# Reading a nanobody interface on Peptidase C60

A tyrosine on a helix, just beyond a loop rich in acidic side chains, is the landmark of this site on the bacterial Peptidase C60. The binder is a 118-residue nanobody.

Target: MSSVVNKTLKSSLLLLLVLAGCQSGSPPDATKPEKPKQTETTTSSSSTPSEKVDEEAFIPTRITIPTLDVKANIEVVGKDKQGRMDVPKQTDQVAWYKYGAKAGQTGNVVLAGHLDDQEGPAVFYDLAKIKKGQRIEVTGKTGQQVSYVVTNVMSYPVDEAPVGSIFGATVMNKLTLISCIGTFSESKGYDQRLVVTAEQDE

Starting nanobody: QVKLEESGGGLVQAGGSLRLSCAASGSTSSIINMGWFRQAPGKEREFVADIRSGRGWTYYADSVKGRFTIYRDNYKNTVYLQMNSLKPEDTAVYYCNAAVIGEIDDYWGQGTQVTVSS

Structure prediction before any mutation:
Amino acid sequence: MSSVVNKTLKSSLLLLLVLAGCQSGSPPDATKPEKPKQTETTTSSSSTPSEKVDEEAFIPTRITIPTLDVKANIEVVGKDKQGRMDVPKQTDQVAWYKYGAKAGQTGNVVLAGHLDDQEGPAVFYDLAKIKKGQRIEVTGKTGQQVSYVVTNVMSYPVDEAPVGSIFGATVMNKLTLISCIGTFSESKGYDQRLVVTAEQDE
Amino acid sequence: QVKLEESGGGLVQAGGSLRLSCAASGSTSSIINMGWFRQAPGKEREFVADIRSGRGWTYYADSVKGRFTIYRDNYKNTVYLQMNSLKPEDTAVYYCNAAVIGEIDDYWGQGTQVTVSS
Repeated sequence: MSSVVNKTLKSSLLLLLVLAGCQSGSPPDATKPEKPKQTETTTSSSSTPSEKVDEEAFIPTRITIPTLDVKANIEVVGKDKQGRMDVPKQTDQVAWYKYGAKAGQTGNVVLAGHLDDQEGPAVFYDLAKIKKGQRIEVTGKTGQQVSYVVTNVMSYPVDEAPVGSIFGATVMNKLTLISCIGTFSESKGYDQRLVVTAEQDE
Repeated sequence: QVKLEESGGGLVQAGGSLRLSCAASGSTSSIINMGWFRQAPGKEREFVADIRSGRGWTYYADSVKGRFTIYRDNYKNTVYLQMNSLKPEDTAVYYCNAAVIGEIDDYWGQGTQVTVSS
């Protein structure tokens, strides 16, 4: 009895996680990688150094992952009609979940980005290559900056993703990055979610 | 854990064709990309081609573009390298390679010899 109820509830919830961001609609991509799209926009937008303020918590506006050459602007997102986290509109941007924590505070900062689309690689194309111990830099509007150190890199089937730990509250200063990975099909999109967790290192 | 087993190497005349296969087993759902490197005697190992999981993006070294084609089986655990218009300078041991989510080191096969005679 308990196993049936739990499985039904978990399956329903897990299917809504970031399904919209990894949805199909593309023809097969059997040819060549296009150029990564993650570089130029980050440099333009987040280079506003005029407002340096010492702040504990701030809204993230830029992300840098040096070992992967990720430099991207962060846009603010909420939920769609189904209660799922919205995704960035442009594939070279990252999204911050506004109902999660701000950067530099206790709690879980949740960011998401696209893996690719029909036209080529997106901002998190190489995220799966990140290693435990590598750094992720997050910058705010007035020049606030915080570093996080990767503690875990895992993938989950869409219907088995641990929504509670991905989006849930924590007593740590935690950062969670979400993207797609795995097998792509036109009917279902990507079948797995990549989840990278990191903890603040100041 | 991922295990890679290559096959399909051999001796072929210049201008000929050969198809290499690499079968992956173990935790294959964690593979980011699979591909091929080669090493000729006295030279450093060099990149040949790879294919990304998911949408199947491919990338080739300039020296093989237009002659080699990498593709995967619809069942996703085997990657092939079709080598056409082979030249003596393609002679090398060809190694299958896989990168895996969250792992520092790539996985490698034991290699398969390709010899192109003039």

All structures and outcomes here are computed, so a prediction rather than an assay decides each verdict. Numbering runs sequentially along each chain, with no antibody scheme.

At the start, the binder's CDR2 meets the target's Tyr125 and the loop from Asp116 to Gly120, while CDR1 and CDR3 touch neighbouring patches. Each variant mutates the incumbent, the best design so far, and is compared with it.

## R55N + W57L

Is predicted binding increased, decreased or unchanged by R55N + W57L?

Result: Greatly decreased.

In CDR2, Arg55 forms a salt bridge with the target's Asp116 and lies against Asp117, Gln118 and Phe184. Trp57 also hydrogen-bonds to Asp116 and covers Tyr125. Asparagine lacks the charge and leucine the hydrogen-bond donor, so either could explain why the variant has no reliable placement.

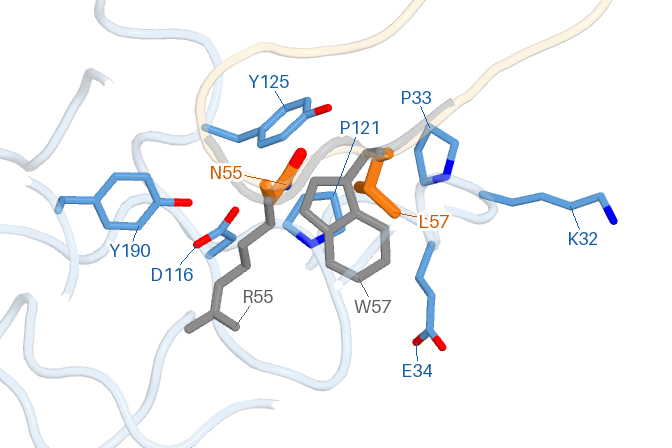
W57L and R55N, overlaid on the earlier pose near target Asp116 and Tyr125, with old side chains gray, new ones orange and target residues blue. Each close-up shows one of several predicted models, with close polar atoms joined by dashes; only those that persist from model to model count as bonds in the text.

## R55K + T58R

What is R55K + T58R likely to do to binding?

Result: Likely diminish it.

Lysine keeps the binder's charge near the target's Asp116 but lacks arginine's flat, many-donor tip. Thr58, also in CDR2, has no steady contact to lose, though an arginine there adds bulk. The variant's pose is uncertain, and neither mutation can be singled out.

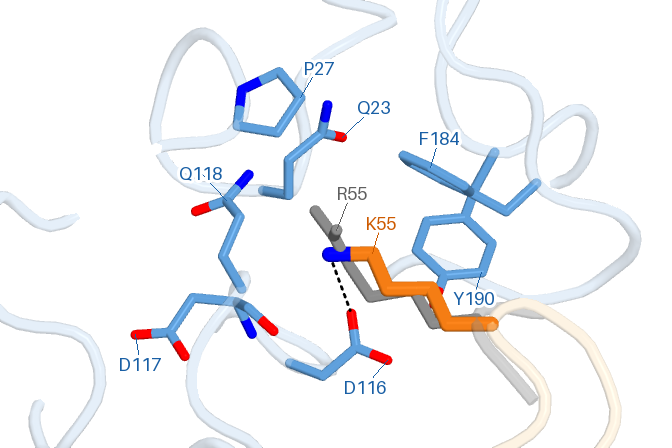
R55K beside target Asp116, Asp117, Gln118 and Phe184.

## R52S + W57R

Should R52S + W57R be considered a predicted gain in binding?

Result: No, a large predicted loss.

CDR2's Arg52 rests on the target's Tyr125, hydrogen-bonds to its backbone and pairs with Asp126. Serine is probably too short for this, and arginine at 57 gives up the broad indole ring. No dependable pose emerges.

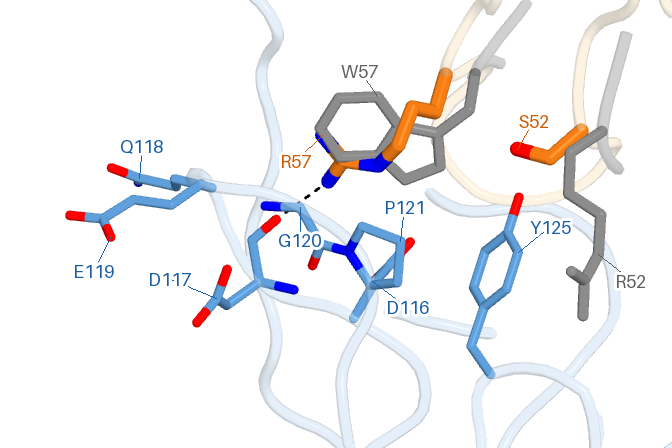
W57R and R52S near target Asp116, Gly120 and Tyr125.

## I32Q + V100Q

Does I32Q + V100Q give the target a stronger predicted partner than the incumbent?

Result: No, a much weaker one.

Ile32 in CDR1 nestles against the target's Ala128 and Lys129, where a polar amide may fit poorly. Val100 in CDR3 makes no steady contact but could support its own loop. With both changed, the binder's position becomes unclear.

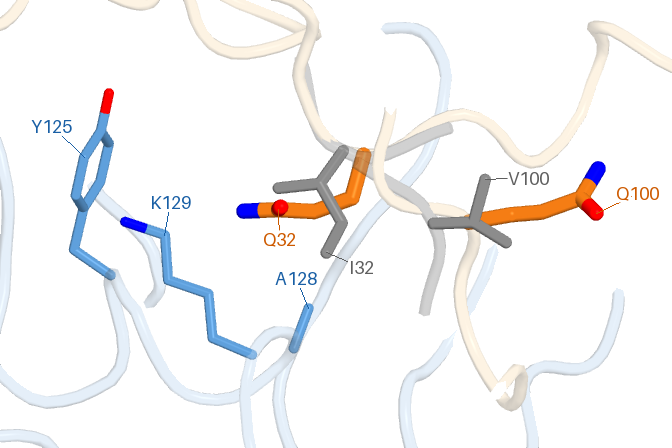
I32Q and V100Q with target Tyr125, Ala128 and Lys129.

## Y59H + I101V

How would you classify the predicted effect of Y59H + I101V on binding?

Result: Increased.

The pose shifts. CDR3's Ile101 touches the target's Ile181, whereas the smaller Val101 meets Val153, Met154 and Leu194, perhaps settling better on these hydrophobic strand residues. Position 59 in CDR2 has no steady contact before or after, but may still contribute. Both mutations enter the incumbent.

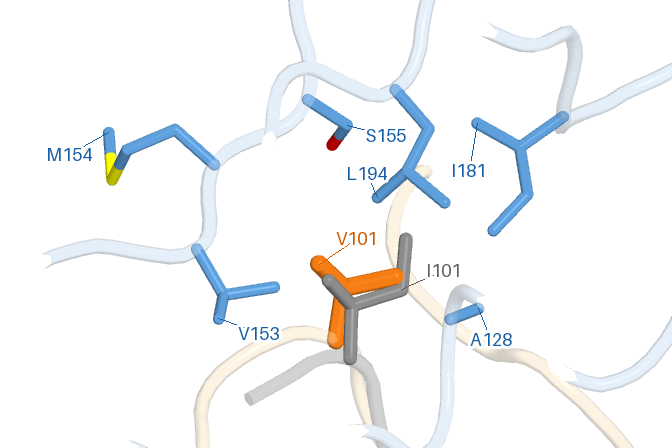
I101V among target Val153, Met154, Ile181 and Leu194.

## S29Y + R55N

What should we expect S29Y + R55N to do to binding?

Result: Likely diminish it sharply.

CDR1's Ser29 now makes a backbone hydrogen bond to the target's Gln192, which a bulky tyrosine might disturb. Asn55 again removes the charge that pairs with the target's Asp116. That shared mutation is suspect but never isolated, and the variant's placement is unresolved.

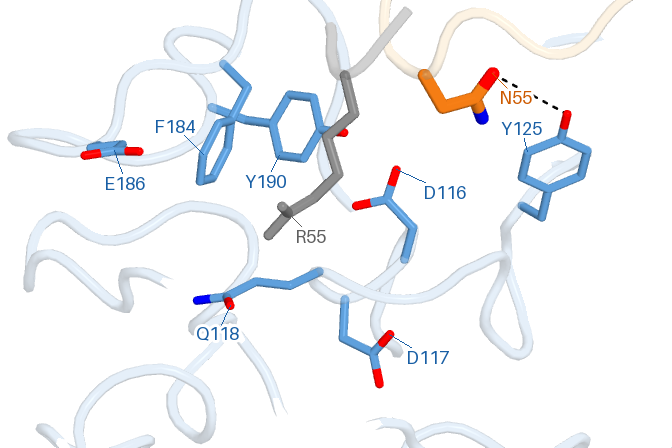
R55N near target Asp116, Asp117, Gln118 and Phe184.

## E103D

Does E103D count as a predicted gain-of-binding variant?

Result: No, predicted binding is about the same.

Glu103 in CDR3 hydrogen-bonds to the target's Lys131 through the backbone, and Asp103 does likewise. Shortening the side chain while keeping its charge seems to matter little. The incumbent keeps Glu103.

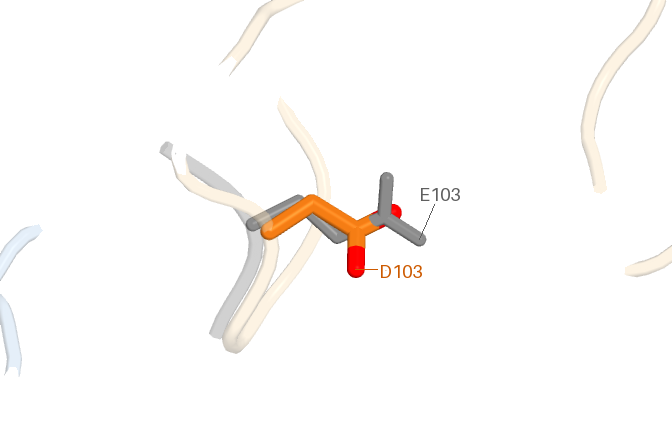
E103D, with no target residue close enough to be drawn.

## R52L

Would R52L be expected to make a stronger partner than the incumbent?

Result: No, a far weaker one.

Since the pose shift, the binder's Arg52 no longer shows its salt bridge, but it still lies on the target's Tyr125 and bonds to that backbone. Leucine offers a nonpolar surface with no side-chain donor. This mutation alone leaves no credible pose, suggesting that arginine's reach and polar tip matter.

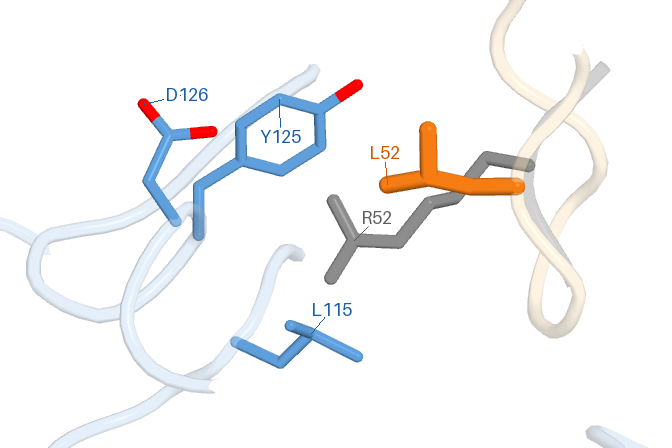
R52L beside target Leu115, Tyr125 and Asp126.

## R52F + V101T

With R52F + V101T, does predicted binding increase, decrease or stay unchanged?

Result: It decreases greatly.

Phenylalanine at binder position 52 could stack on the target's Tyr125 but cannot replace the hydrogen bond. Thr101 brings a hydroxyl where valine meets the target's Val153, Met154 and Leu194. Either may account for the unsettled pose.

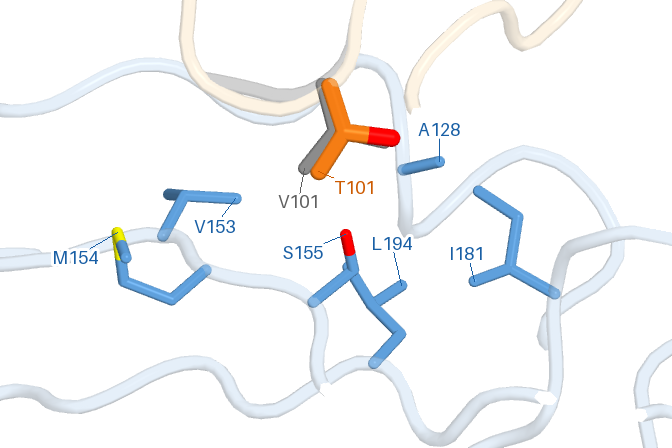
V101T, overlaid on the earlier pose, among target Val153, Met154, Ile181 and Leu194.

## S29R + I32T

What is the likely effect of S29R + I32T on binding?

Result: Likely a steep drop.

Both mutations lie in CDR1. Arginine adds bulk where Ser29 bonds to the target's Gln192, and threonine shrinks the nonpolar surface facing Ala128 and Lys129. The variant cannot be placed with confidence, so the two effects remain entangled.

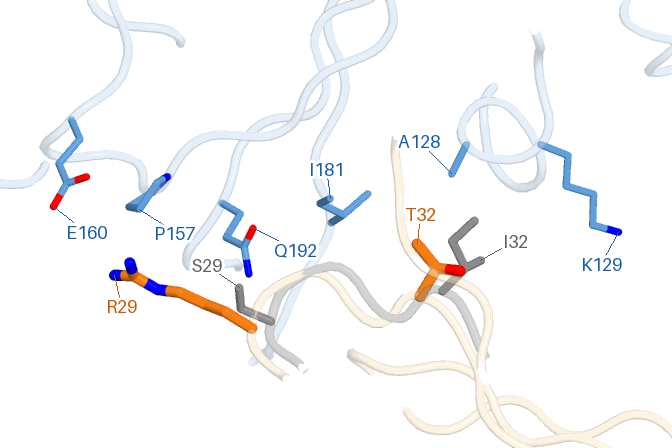
S29R and I32T near target Ala128, Lys129 and Gln192.

## S29F + W57K

Should S29F + W57K be classed as a predicted gain?

Result: No, it is predicted to lose heavily.

The binder's Trp57 hydrogen-bonds to the target's Asp116 and spreads across Gln118, Glu119, Gly120 and Tyr125. Lysine suits the acidic surroundings but probably cannot cover that surface. Phe29 also enlarges the CDR1 residue beside the target's Gln192. No trustworthy pose remains.

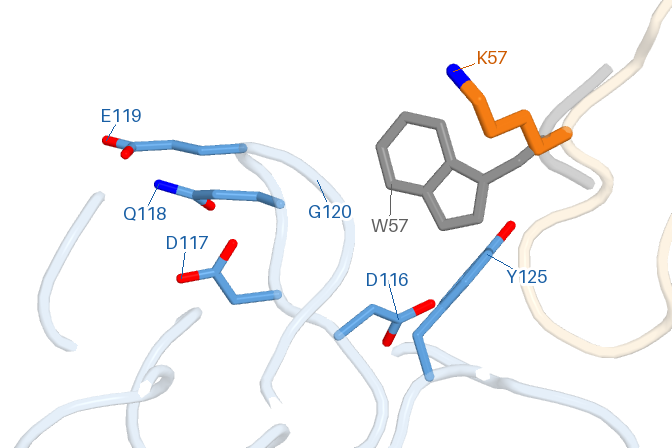
W57K near target Asp116, Gln118, Glu119, Gly120 and Tyr125.

## S30D + R52K

Is S30D + R52K predicted to give the target a stronger partner?

Result: No, a much weaker one.

CDR1's Ser30 hydrogen-bonds to the target's Ser155, and aspartate introduces a charge there. Lys52 stays positive but may miss arginine's geometry against the target's Tyr125. The pose is doubtful, and either mutation could be responsible.

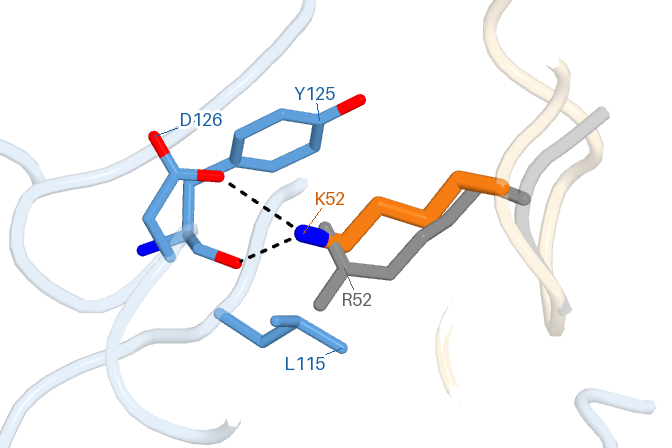
R52K beside target Leu115, Tyr125 and Asp126.

## S30N

Would you label predicted binding after S30N increased, decreased or unchanged?

Result: Essentially unchanged.

The binder's Asn30 keeps the hydrogen bond to the target's Ser155, so one small, neutral, polar side chain apparently substitutes for another. The incumbent retains Ser30.

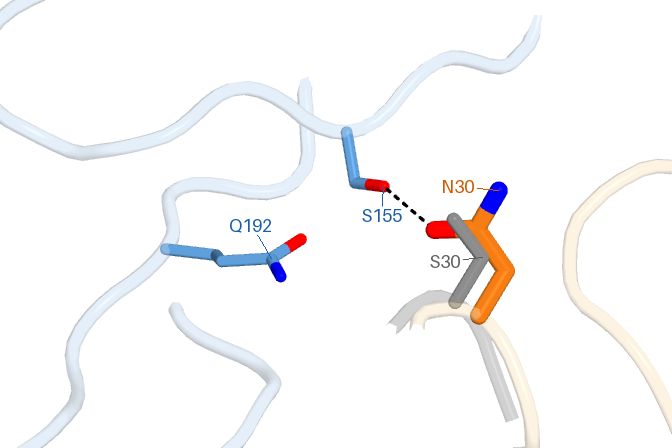
S30N near target Ser155 and Gln192.

## I104E

What is I104E likely to do to binding?

Result: Likely enhance it.

Ile104 in CDR3 by now only grazes the target's Lys131, and so does Glu104. An acid may suit that positive neighbour better than a hydrophobic group does, but no salt bridge appears and the contacts do not explain the gain. I104E joins the incumbent.

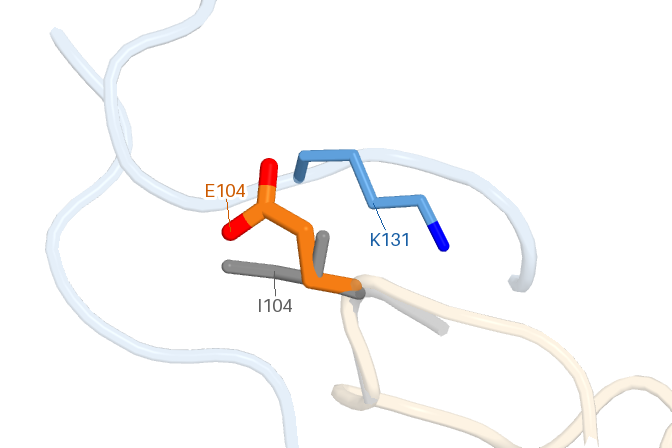
I104E beside target Lys131.

## S30R + S53N

Should S30R + S53N be considered a predicted gain-of-binding variant?

Result: Yes, it is predicted to gain binding.

The binder's Arg30 gives up serine's hydrogen bond to the target's Ser155 and just brushes that residue and Met154. In CDR2, Asn53 skims the target's Gly182, as Ser53 does. These light contacts leave the gain unexplained, and neither mutation earns sole credit. Both are kept.

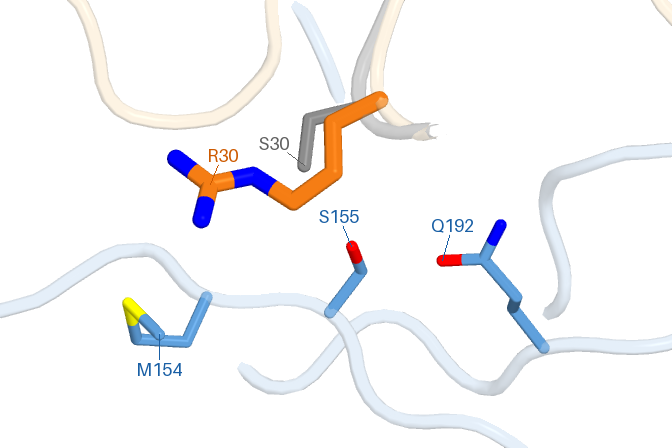
S30R near target Met154, Ser155 and Gln192.

## What this target wants

The best design carries S30R + S53N + Y59H + I101V + I104E. It has a confidently modelled interface and is predicted to bind far better than the starting nanobody.

Final nanobody: QVKLEESGGGLVQAGGSLRLSCAASGSTSRIINMGWFRQAPGKEREFVADIRNGRGWTHYADSVKGRFTIYRDNYKNTVYLQMNSLKPEDTAVYYCNAAVVGEEDDYWGQGTQVTVSS

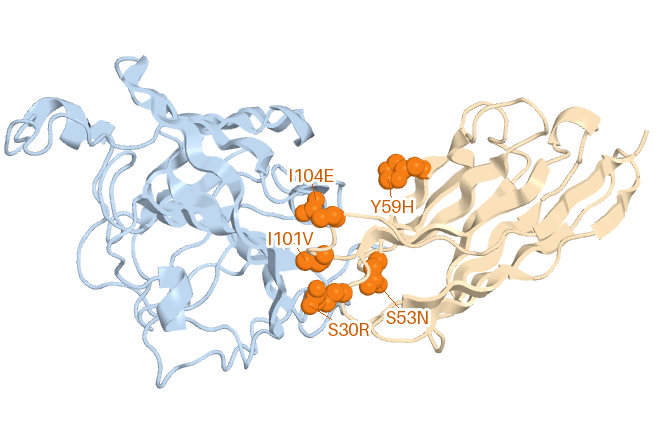
The whole final complex, with the target pale blue, the binder pale orange and the side chains that differ from the start as orange spheres.

The predictions favor a CDR2 that grips the target's Tyr125 and acidic loop. Arg52 bonds to the Tyr125 backbone, Arg55 pairs with Asp116, and Trp57 supplies both a donor for Asp116 and a broad ring. In the final model, the binder's His59 also leans on Tyr125, and Gly54 bonds backbone to backbone with the target's Gly182.

Around this core, they favor hydrophobic side chains in two places: Ile32 against the target's Ala128 and Lys129, and a compact Val101 against Val153, Met154 and Ile181. Near the target's Lys131, either acid serves at binder position 103, and glutamate beats isoleucine at 104. The small Ser29 keeps its backbone bond to the target's Gln192, while binder position 30 tolerates serine, asparagine or, alongside Asn53, arginine.

The clearest thing to avoid is replacing the binder's Arg52. The predictions also disfavor replacing Arg55 or Trp57, adding bulk at 29, and placing polar side chains at 32 or 101, though those warnings all come from paired mutations.